Supplementary note: sequential replacements in a nanobody modelled against a BrnT family toxin from Coriobacteriia

The target was a BrnT family toxin from Coriobacteriia, and the binder was a nanobody; residues are numbered sequentially along each chain as shown.

Target sequence: MRFERDSAKSEGNMRKRKVSFEESIEIWDDPDLMVVHAKRKGEKRLMAIGRTYTMLLSVVHTEGGEETIRVISARRATERERKSHKRNAHR

Starting nanobody sequence: EVQLVESGGGLVQPGGSLRLSCVGSGRDFSLLNVGWYRQAPGQEPEFLARINYFGITKYADSVKGRFTISRDLAKSTVYLQMDYLKPEDTAVYYCNAFNFLDNEEAWGQGTQVTVSS

Predicted structure:
């Protein structure tokens, strides 16, 4: 699986939300990762909810060809998302 | 609304193999976390294996190394390959799909696996 990310957008996300795109890709190693539709009109985007070493994140991304993931935004998970992720982990 | 249909169960001798199939219907089935559980009479369902949209898997220790979960997104199907079966694997096997953020959770009706001489 390959990840594409824009360094300038990653730095912007770090300033706004205190999360780099570089850390956000760690969630794809989380065996309890969940995926839902992001609520957007137009281009399809997905939201992945998973754990890094230090945080539980919600990562909006889109898919390119050949197993490529392009990170769009990353933020810390909400309490609802954290509870849902915890429930998934214990099922 | 997601609906699941299991198939592939049957009678097999100890040491044998079976492959179970779970065919999902409904929009967004591919995004759901799909798992396999089994239940023997009078017992709670036991988690066996789970696979997500990205193909990331998780296994119960009791079946790790013997069971393999996989999926074919184009066929909307999730498989459980069961190898080196033992009599204690005898149960009804259920497919489950869930994502609580989208309030989608479904169970199939189950398929019987019997491992006996």
């Amino acid at each position: 699986m390959r990840f594409e990310r824009d360094s300038a957008k990653s730095e912007g996300n770090m300033r706004k939300r205190k999360v780099s795109f570089e850390e956000s890709i760690e969630i794809w190693d989380d065996p309890d990762l969940m995926v839902v539709h992001a609520k957007r009109k137009g281009e399809k985007r997905l939201m992945a909810i998973g754990r890094t070493y230090t945080m539980l994140l919600s990562v909006v991304h889109t898919e390119g060809g050949e197993e490529t993931i392009r990170v769009i935004s990353a933020r810390r998970a909400t309490e609802r998302e954290r509870k849902s992720h915890k429930r998934n982990a214990h099922r | 609304e997601v609906q699941l249909v299991e198939s592939g169960g049957g009678l097999v001798q100890p040491g044998g193999s079976l492959r179970l199939s779970c065919v999902g219907s409904g929009r967004d089935f591919s995004l759901l976390n799909v798992g396999w559980y089994r239940q023997a009479p009078g017992q709670e369902p036991e988690f066996l294996a789970r696979i997500n949209y990205f193909g990331i898997t998780k296994y119960a220790d009791s079946v790790k190394g013997r069971f393999t979960i996989s999926r074919d997104l184009a066929k909307s199907t999730v498989y459980l390959q069961m190898d080196y079966l033992k009599p204690e694997d005898t149960a009804v096997y259920y497919c489950n799909a869930f994502n609580f953020l989208d309030n989608e959770e479904a169970w199939g009706q189950g398929t019987q696996v019997t491992v006996s001489s």

Every structure and every binding outcome described here came from a structure prediction model, and none was measured in an experiment.

Trial 1 tested N52L in CDR2 of the starting design, the first incumbent. The side chain of N52 had hydrogen-bonded to the backbone of target residue L33. The variant ranked far worse, and the incumbent was kept. No reliable interface was predicted for L52. A likely reason is that leucine, being purely hydrophobic, could not replace the hydrogen bond that asparagine had made.

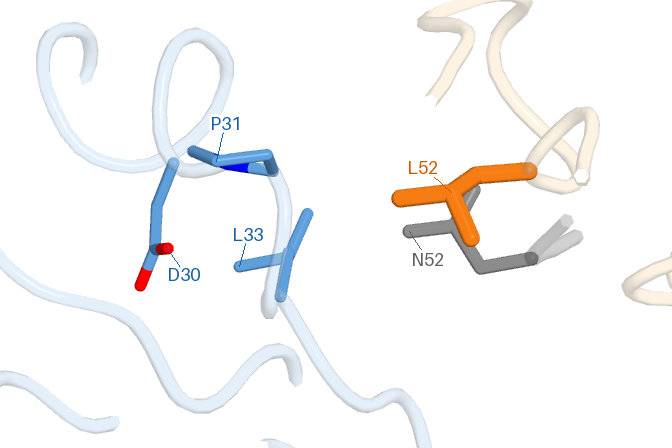
Close-up of N52L with target residues D30, P31 and L33; the old side chain is gray, the new one orange and the target blue. Dashes in these pictures mark polar contacts in a single prediction; the discussion ignores those that don't recur across predictions.

Trial 2 combined two CDR2 replacements, R50Q/Y53R. R50 had formed a salt bridge with target D32, while Y53 had packed on target V35, L46 and E63 and hydrogen-bonded to E63. Predicted affinity rose, and the double variant became the incumbent. Q50 now hydrogen-bonded to D32, R91 and the backbone of P31, all on the target. R53 kept its packing on V35 and formed a salt bridge with E63. The gain may owe something to the opposite charges of R53 and E63, but the two replacements were not separated.

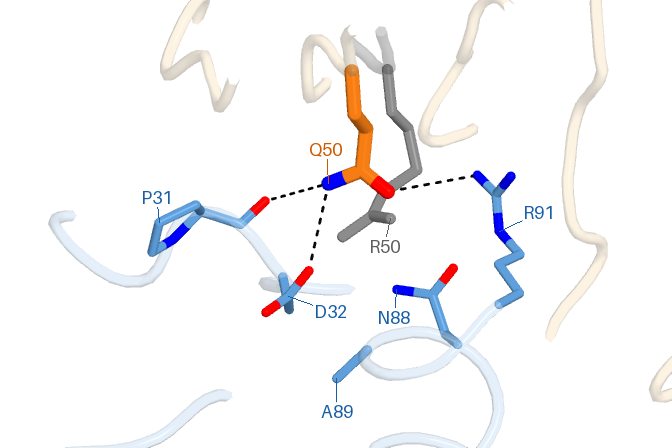
Close-up of R50Q with target residues P31, D32, N88, A89 and R91.

Trial 3 made four replacements, L31H/N52V/R53Y/E105S. In the incumbent, L31 of CDR1 packed on target V35, V36, H37 and L46, and the N52 side chain hydrogen-bonded to the backbone of target D30. R53 held E63 and covered V35, and E105 of CDR3 packed on target R91. The modelled interaction became far weaker, so the incumbent stood. None of the four new residues had a dependable placement. The set removed greasy, polar and charged contacts together, and the loss cannot be assigned to any one of them.

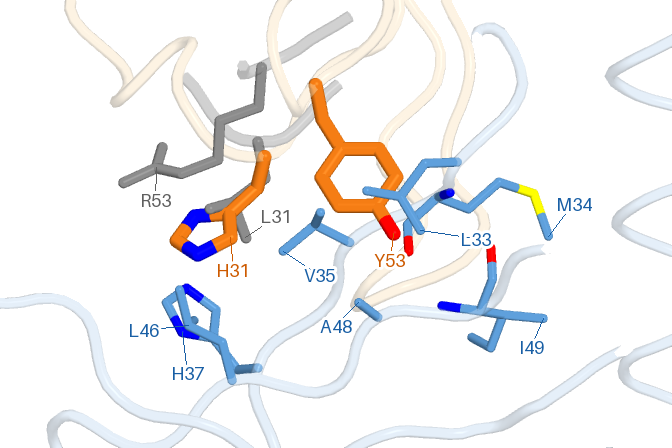
Close-up of L31H and R53Y, laid onto the earlier design's pose, with target residues L33, M34, V35, H37, L46, A48 and I49.

Trial 4 isolated position 53 with R53N. The arginine had packed on target V35 and formed a salt bridge with target E63. The replacement was predicted to impair binding severely and was not carried forward. The model gave no trustworthy contacts for N53. Asparagine is shorter than arginine and carries no charge, so it probably could not pair with E63 in the same way.

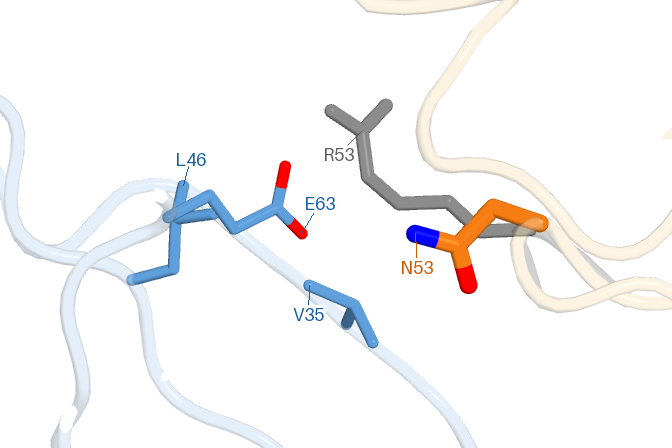
Close-up of R53N with target residues V35, L46 and E63.

Trial 5 brought together V34M/Q50R/R53F/D102T. V34 in CDR1 had only a marginal contact with target R91, and D102 in CDR3 had no lasting one. Q50 hydrogen-bonded to D32, R91 and the backbone of P31, and R53 made its contacts with V35 and E63. Predicted affinity fell sharply, leaving the incumbent in place. The predicted interface was again unreliable. Loss of the positive charge facing E63 is a plausible contributor, though the other three changes could also have mattered.

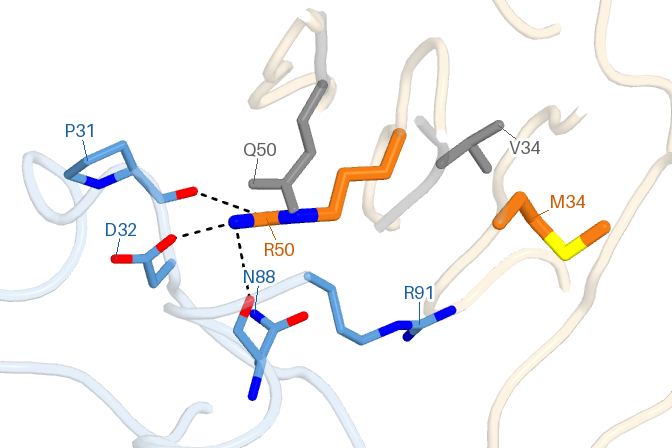
Close-up of Q50R and V34M with target residues P31, D32, N88 and R91.

Trial 6 was a single conservative replacement in CDR3, L101I. The leucine had packed on target V36. The variant ranked about level with the incumbent, which was retained. I101 no longer held a lasting contact with the target, yet the prediction hardly moved. This suggests that the one contact with V36 contributed little in that pose.

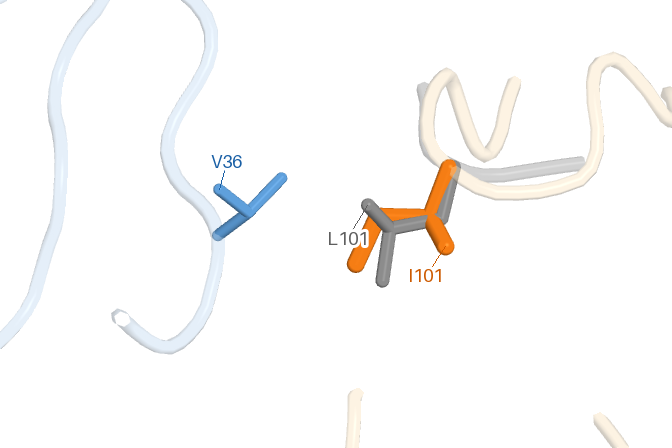
Close-up of L101I with target residue V36.

Trial 7 joined R27P/T57D/F98L/N103V. R27 of CDR1 and T57 of CDR2 lay at the margin, near target H37 and P31 respectively. In CDR3, F98 packed on target M34, R87, N88 and R91, while N103 hydrogen-bonded to S84 through its side chain and to R87 through its backbone. The variant ranked far worse and was set aside. No dependable contacts were predicted for the new residues. Valine's side chain cannot form the hydrogen bond to S84, which may have contributed, but four simultaneous changes leave the cause open.

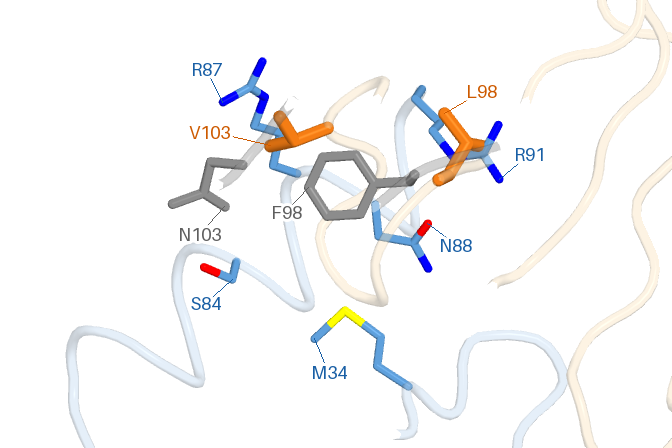
Close-up of F98L and N103V, laid onto the earlier design's pose, with target residues M34, S84, R87, N88 and R91.

Trial 8 carried L31A/I56F/F100D/L101M. L31 packed on target V35, V36, H37 and L46; I56 of CDR2 packed on target P31; F100 of CDR3 packed on target M34, V36, I49, E81 and S84; and L101 touched V36. Predicted affinity decreased greatly, and the incumbent remained. The model could not settle the altered interface. One probable factor is F100D, which put a negative charge where an aromatic ring had met hydrophobic residues and the acidic E81, but the trial did not isolate it.

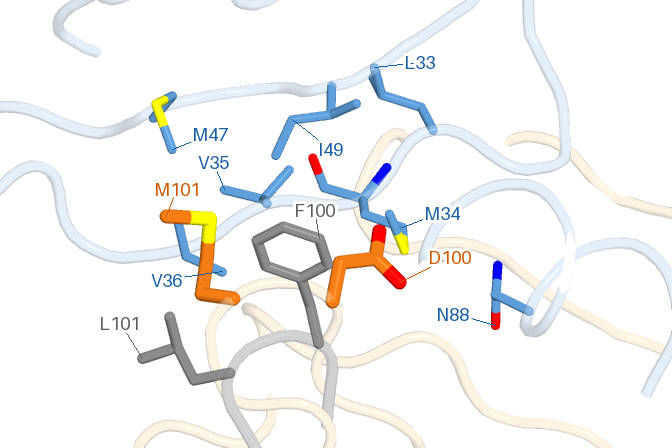
Close-up of F100D and L101M, laid onto the earlier design's pose, with target residues L33, M34, V35, V36, M47, I49 and N88.

Trial 9 paired R53F in CDR2 with N103D in CDR3. As before, R53 packed on V35 and bridged to E63, while N103 hydrogen-bonded to S84 and, through its backbone, to R87. The modelled interaction weakened markedly, and neither replacement was kept. No confident contacts replaced the old ones. Phenylalanine is uncharged and cannot form a salt bridge with E63, a likely liability, although N103D changed at the same time.

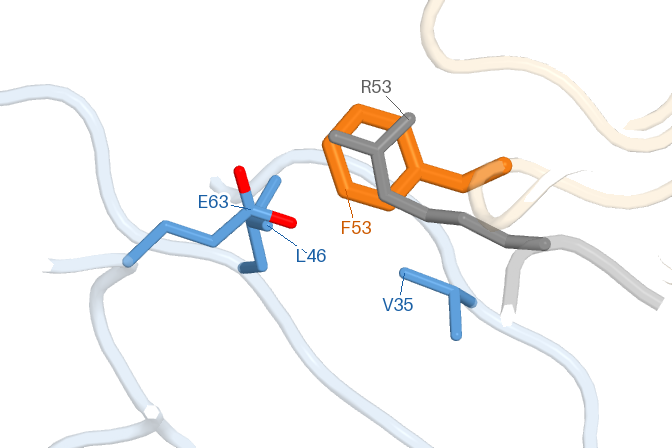
Close-up of R53F with target residues V35, L46 and E63.

Trial 10 tested V34Q/N52F. V34 had made its slight contact with target R91, and the N52 side chain had hydrogen-bonded to the backbone of target D30. The pair was predicted to impair binding by a wide margin, so the incumbent was unchanged. Neither new side chain was placed with confidence. Phenylalanine, like the leucine of the first trial, lacks a side chain able to hydrogen-bond, which may explain part of the loss.

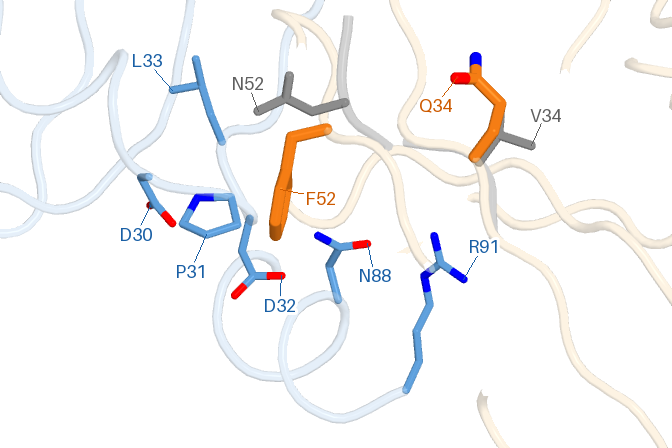
Close-up of N52F and V34Q, laid onto the earlier design's pose, with target residues D30, P31, D32, L33, N88 and R91.

Trial 11 made one replacement in CDR2, F54Y. The phenylalanine had packed on target M1, W28, L33, V35, E63 and I69. Predicted affinity increased, and F54Y was carried forward in a new incumbent. Y54 kept all of those packing contacts and added hydrogen bonds to target H61 and E63. The tyrosine hydroxyl, a polar group on an otherwise similar ring, probably accounts for the gain.

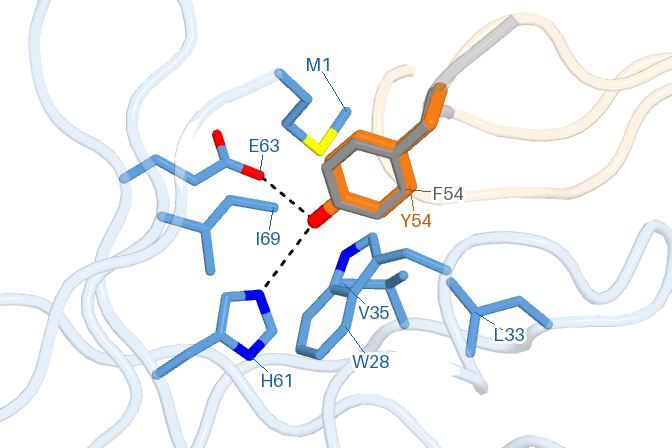
Close-up of F54Y with target residues M1, W28, L33, V35, H61, E63 and I69.

Trial 12 introduced L31W/I56Y/A97N/F98Y. L31 packed on target V35, V36, H37 and L46, I56 on P31, and F98 on M34, R87, N88 and R91; A97 had no lasting contact. The variant ranked far worse, and the incumbent was retained. The whole pose shifted. Y56 packed on target D30, P31 and L33 and hydrogen-bonded to the backbone of W28, but W31 and Y98 lost the contacts of their predecessors. Binder residue L32 moved onto V35, V36 and H37, while Y37 left R91. The bulkier W31 may not have fitted the site L31 had filled, but the set does not prove it.

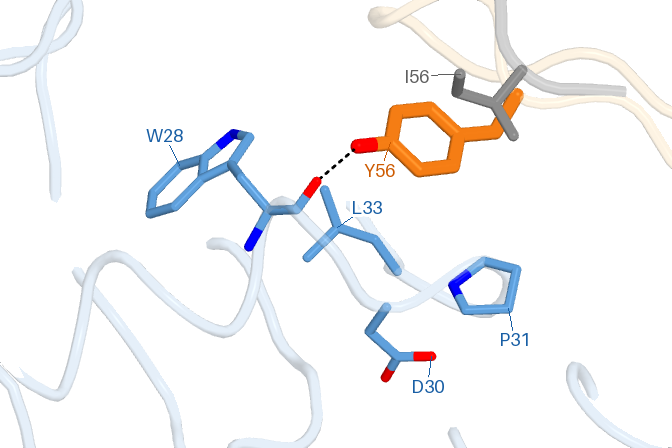
Close-up of I56Y, with the old binder laid onto the new pose, and target residues W28, D30, P31 and L33.

Trial 13 combined D28G/Q50R/I56V/N103D. D28 of CDR1 hydrogen-bonded to target H37, and Q50 to D32, R91 and the backbone of P31. I56 packed on P31, and N103 contacted S84 and, through its backbone, R87. The four together were predicted to improve binding, and all entered the new incumbent. G28 made no lasting contact. R50 formed a salt bridge with D32 and hydrogen-bonded to the backbone of R91, V56 still packed on P31, and D103 formed a salt bridge with R87. Two new pairings of opposite charge offer a reasonable explanation, but the individual contributions remain unknown.

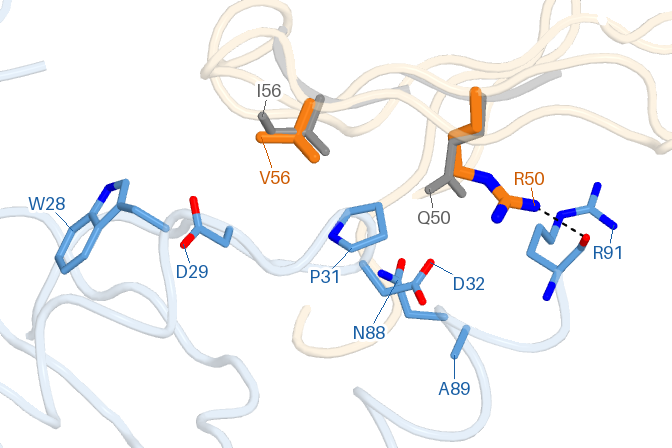
Close-up of Q50R and I56V with target residues W28, D29, P31, D32, N88, A89 and R91.

Trial 14 returned to CDR3 with L101F. In this incumbent, L101 packed on target M34, V36, R80, E81 and S84, and its backbone hydrogen-bonded to R80. Predicted affinity was essentially unchanged, and the replacement was not adopted. F101 preserved those contacts and added packing on M47 and I49. Elsewhere, K58 lost its packing on D32 and N99 its hydrogen bond to the backbone of V35, which may have offset the larger ring's extra contacts.

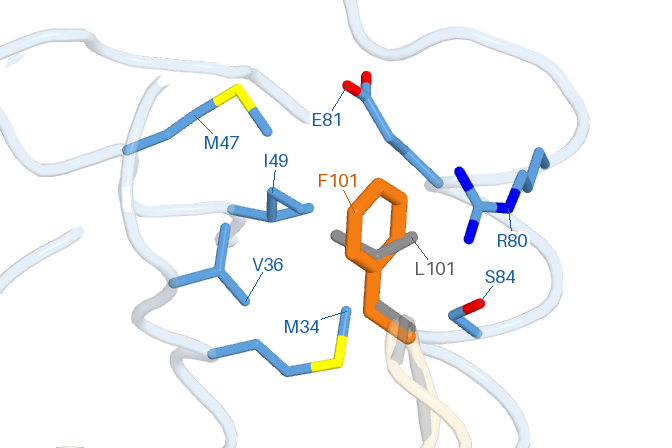
Close-up of L101F with target residues M34, V36, M47, I49, R80, E81 and S84.

Trial 15 replaced an aromatic residue in CDR3 with a small polar one, F98S. F98 had packed on target N88 and R91. The ranking scarcely changed, and the incumbent was kept. S98 retained only a faint contact with N88, and N96 lost its hydrogen bond to R91. The contacts do not explain why such losses cost so little in the prediction.

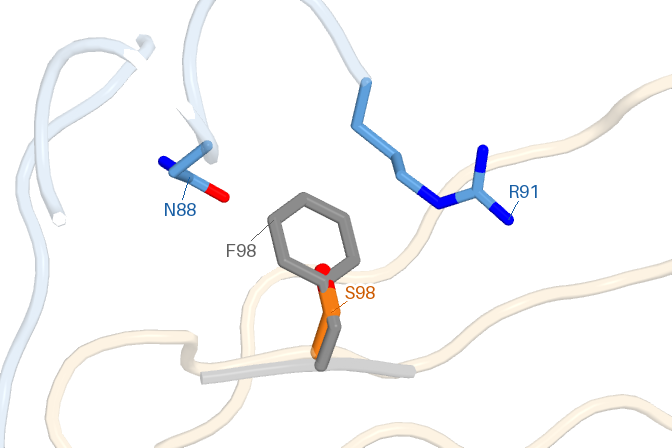
Close-up of F98S with target residues N88 and R91.

Trial 16 tested L101I again, now in the later incumbent, where L101 packed on M34, V36, R80, E81 and S84 and its backbone hydrogen-bonded to R80. The modelled interaction was neither clearly stronger nor clearly weaker, and the leucine stayed. I101 kept the backbone hydrogen bond and most of the packing, exchanging R80 for I49. The two side chains are similar in size and equally hydrophobic, which fits the small effect.

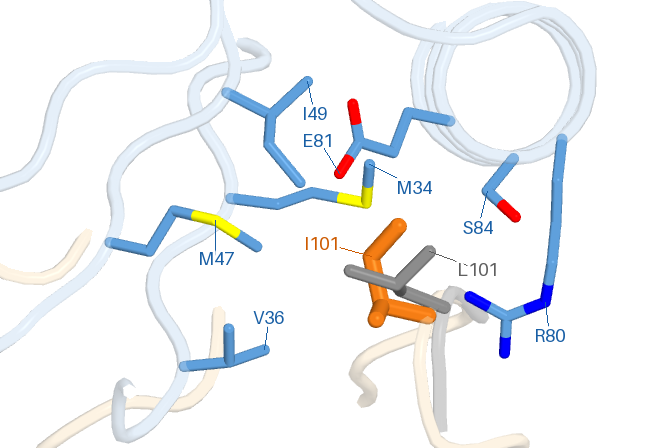
Close-up of L101I with target residues M34, V36, M47, I49, R80, E81 and S84.

The best design overall was therefore the incumbent set in trial 13. It differs from the start by D28G/Y53R/F54Y/I56V/N103D, with R50 restored, and its predicted affinity was far higher than that of the starting design.

Final nanobody sequence: EVQLVESGGGLVQPGGSLRLSCVGSGRGFSLLNVGWYRQAPGQEPEFLARINRYGVTKYADSVKGRFTISRDLAKSTVYLQMDYLKPEDTAVYYCNAFNFLDDEEAWGQGTQVTVSS

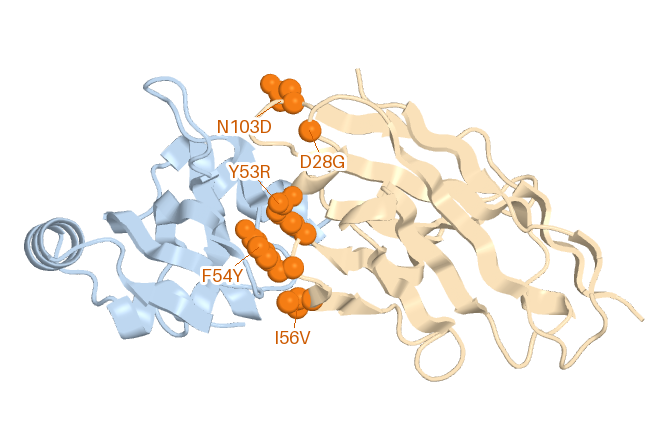
The whole final complex, with the target pale blue, the binder pale orange and the side chains that differ from the start shown as orange spheres.

Taken together, the predictions favor a binder whose CDR2 carries much of the interface. Position 52 favors asparagine, whose side chain hydrogen-bonds to the target's backbone; leucine alone was strongly disfavored, and valine and phenylalanine appeared only in losing sets. Position 53 favors arginine, opposite E63 and beside V35. Asparagine alone failed there in the model, and phenylalanine fell in two combinations; tyrosine served in the start but not in a later set. Position 54 favors tyrosine, an aromatic ring with a polar group near H61 and E63. At position 50, both glutamine and arginine appeared in improved designs, so a polar or positive side chain near D32 seems suitable. Valine at 56 was compatible with improvement, whereas the aromatic replacements there came only in losing sets.

In CDR1, leucine at 31 covers V35, V36, H37 and L46; histidine, alanine and tryptophan all accompanied large predicted losses, though never alone. In CDR3, aspartate at 103 can pair with R87, but its own effect is unresolved, since it appeared in one losing and one winning combination. Phenylalanine at 100 meets a partly hydrophobic surface, and a negative charge there is best treated with caution. Position 101 tolerated leucine, isoleucine and phenylalanine, and position 98 accepted serine with little change, so neither looks like a strong lever. The clearest things to avoid are a greasy side chain at 52 and a short, uncharged one at 53.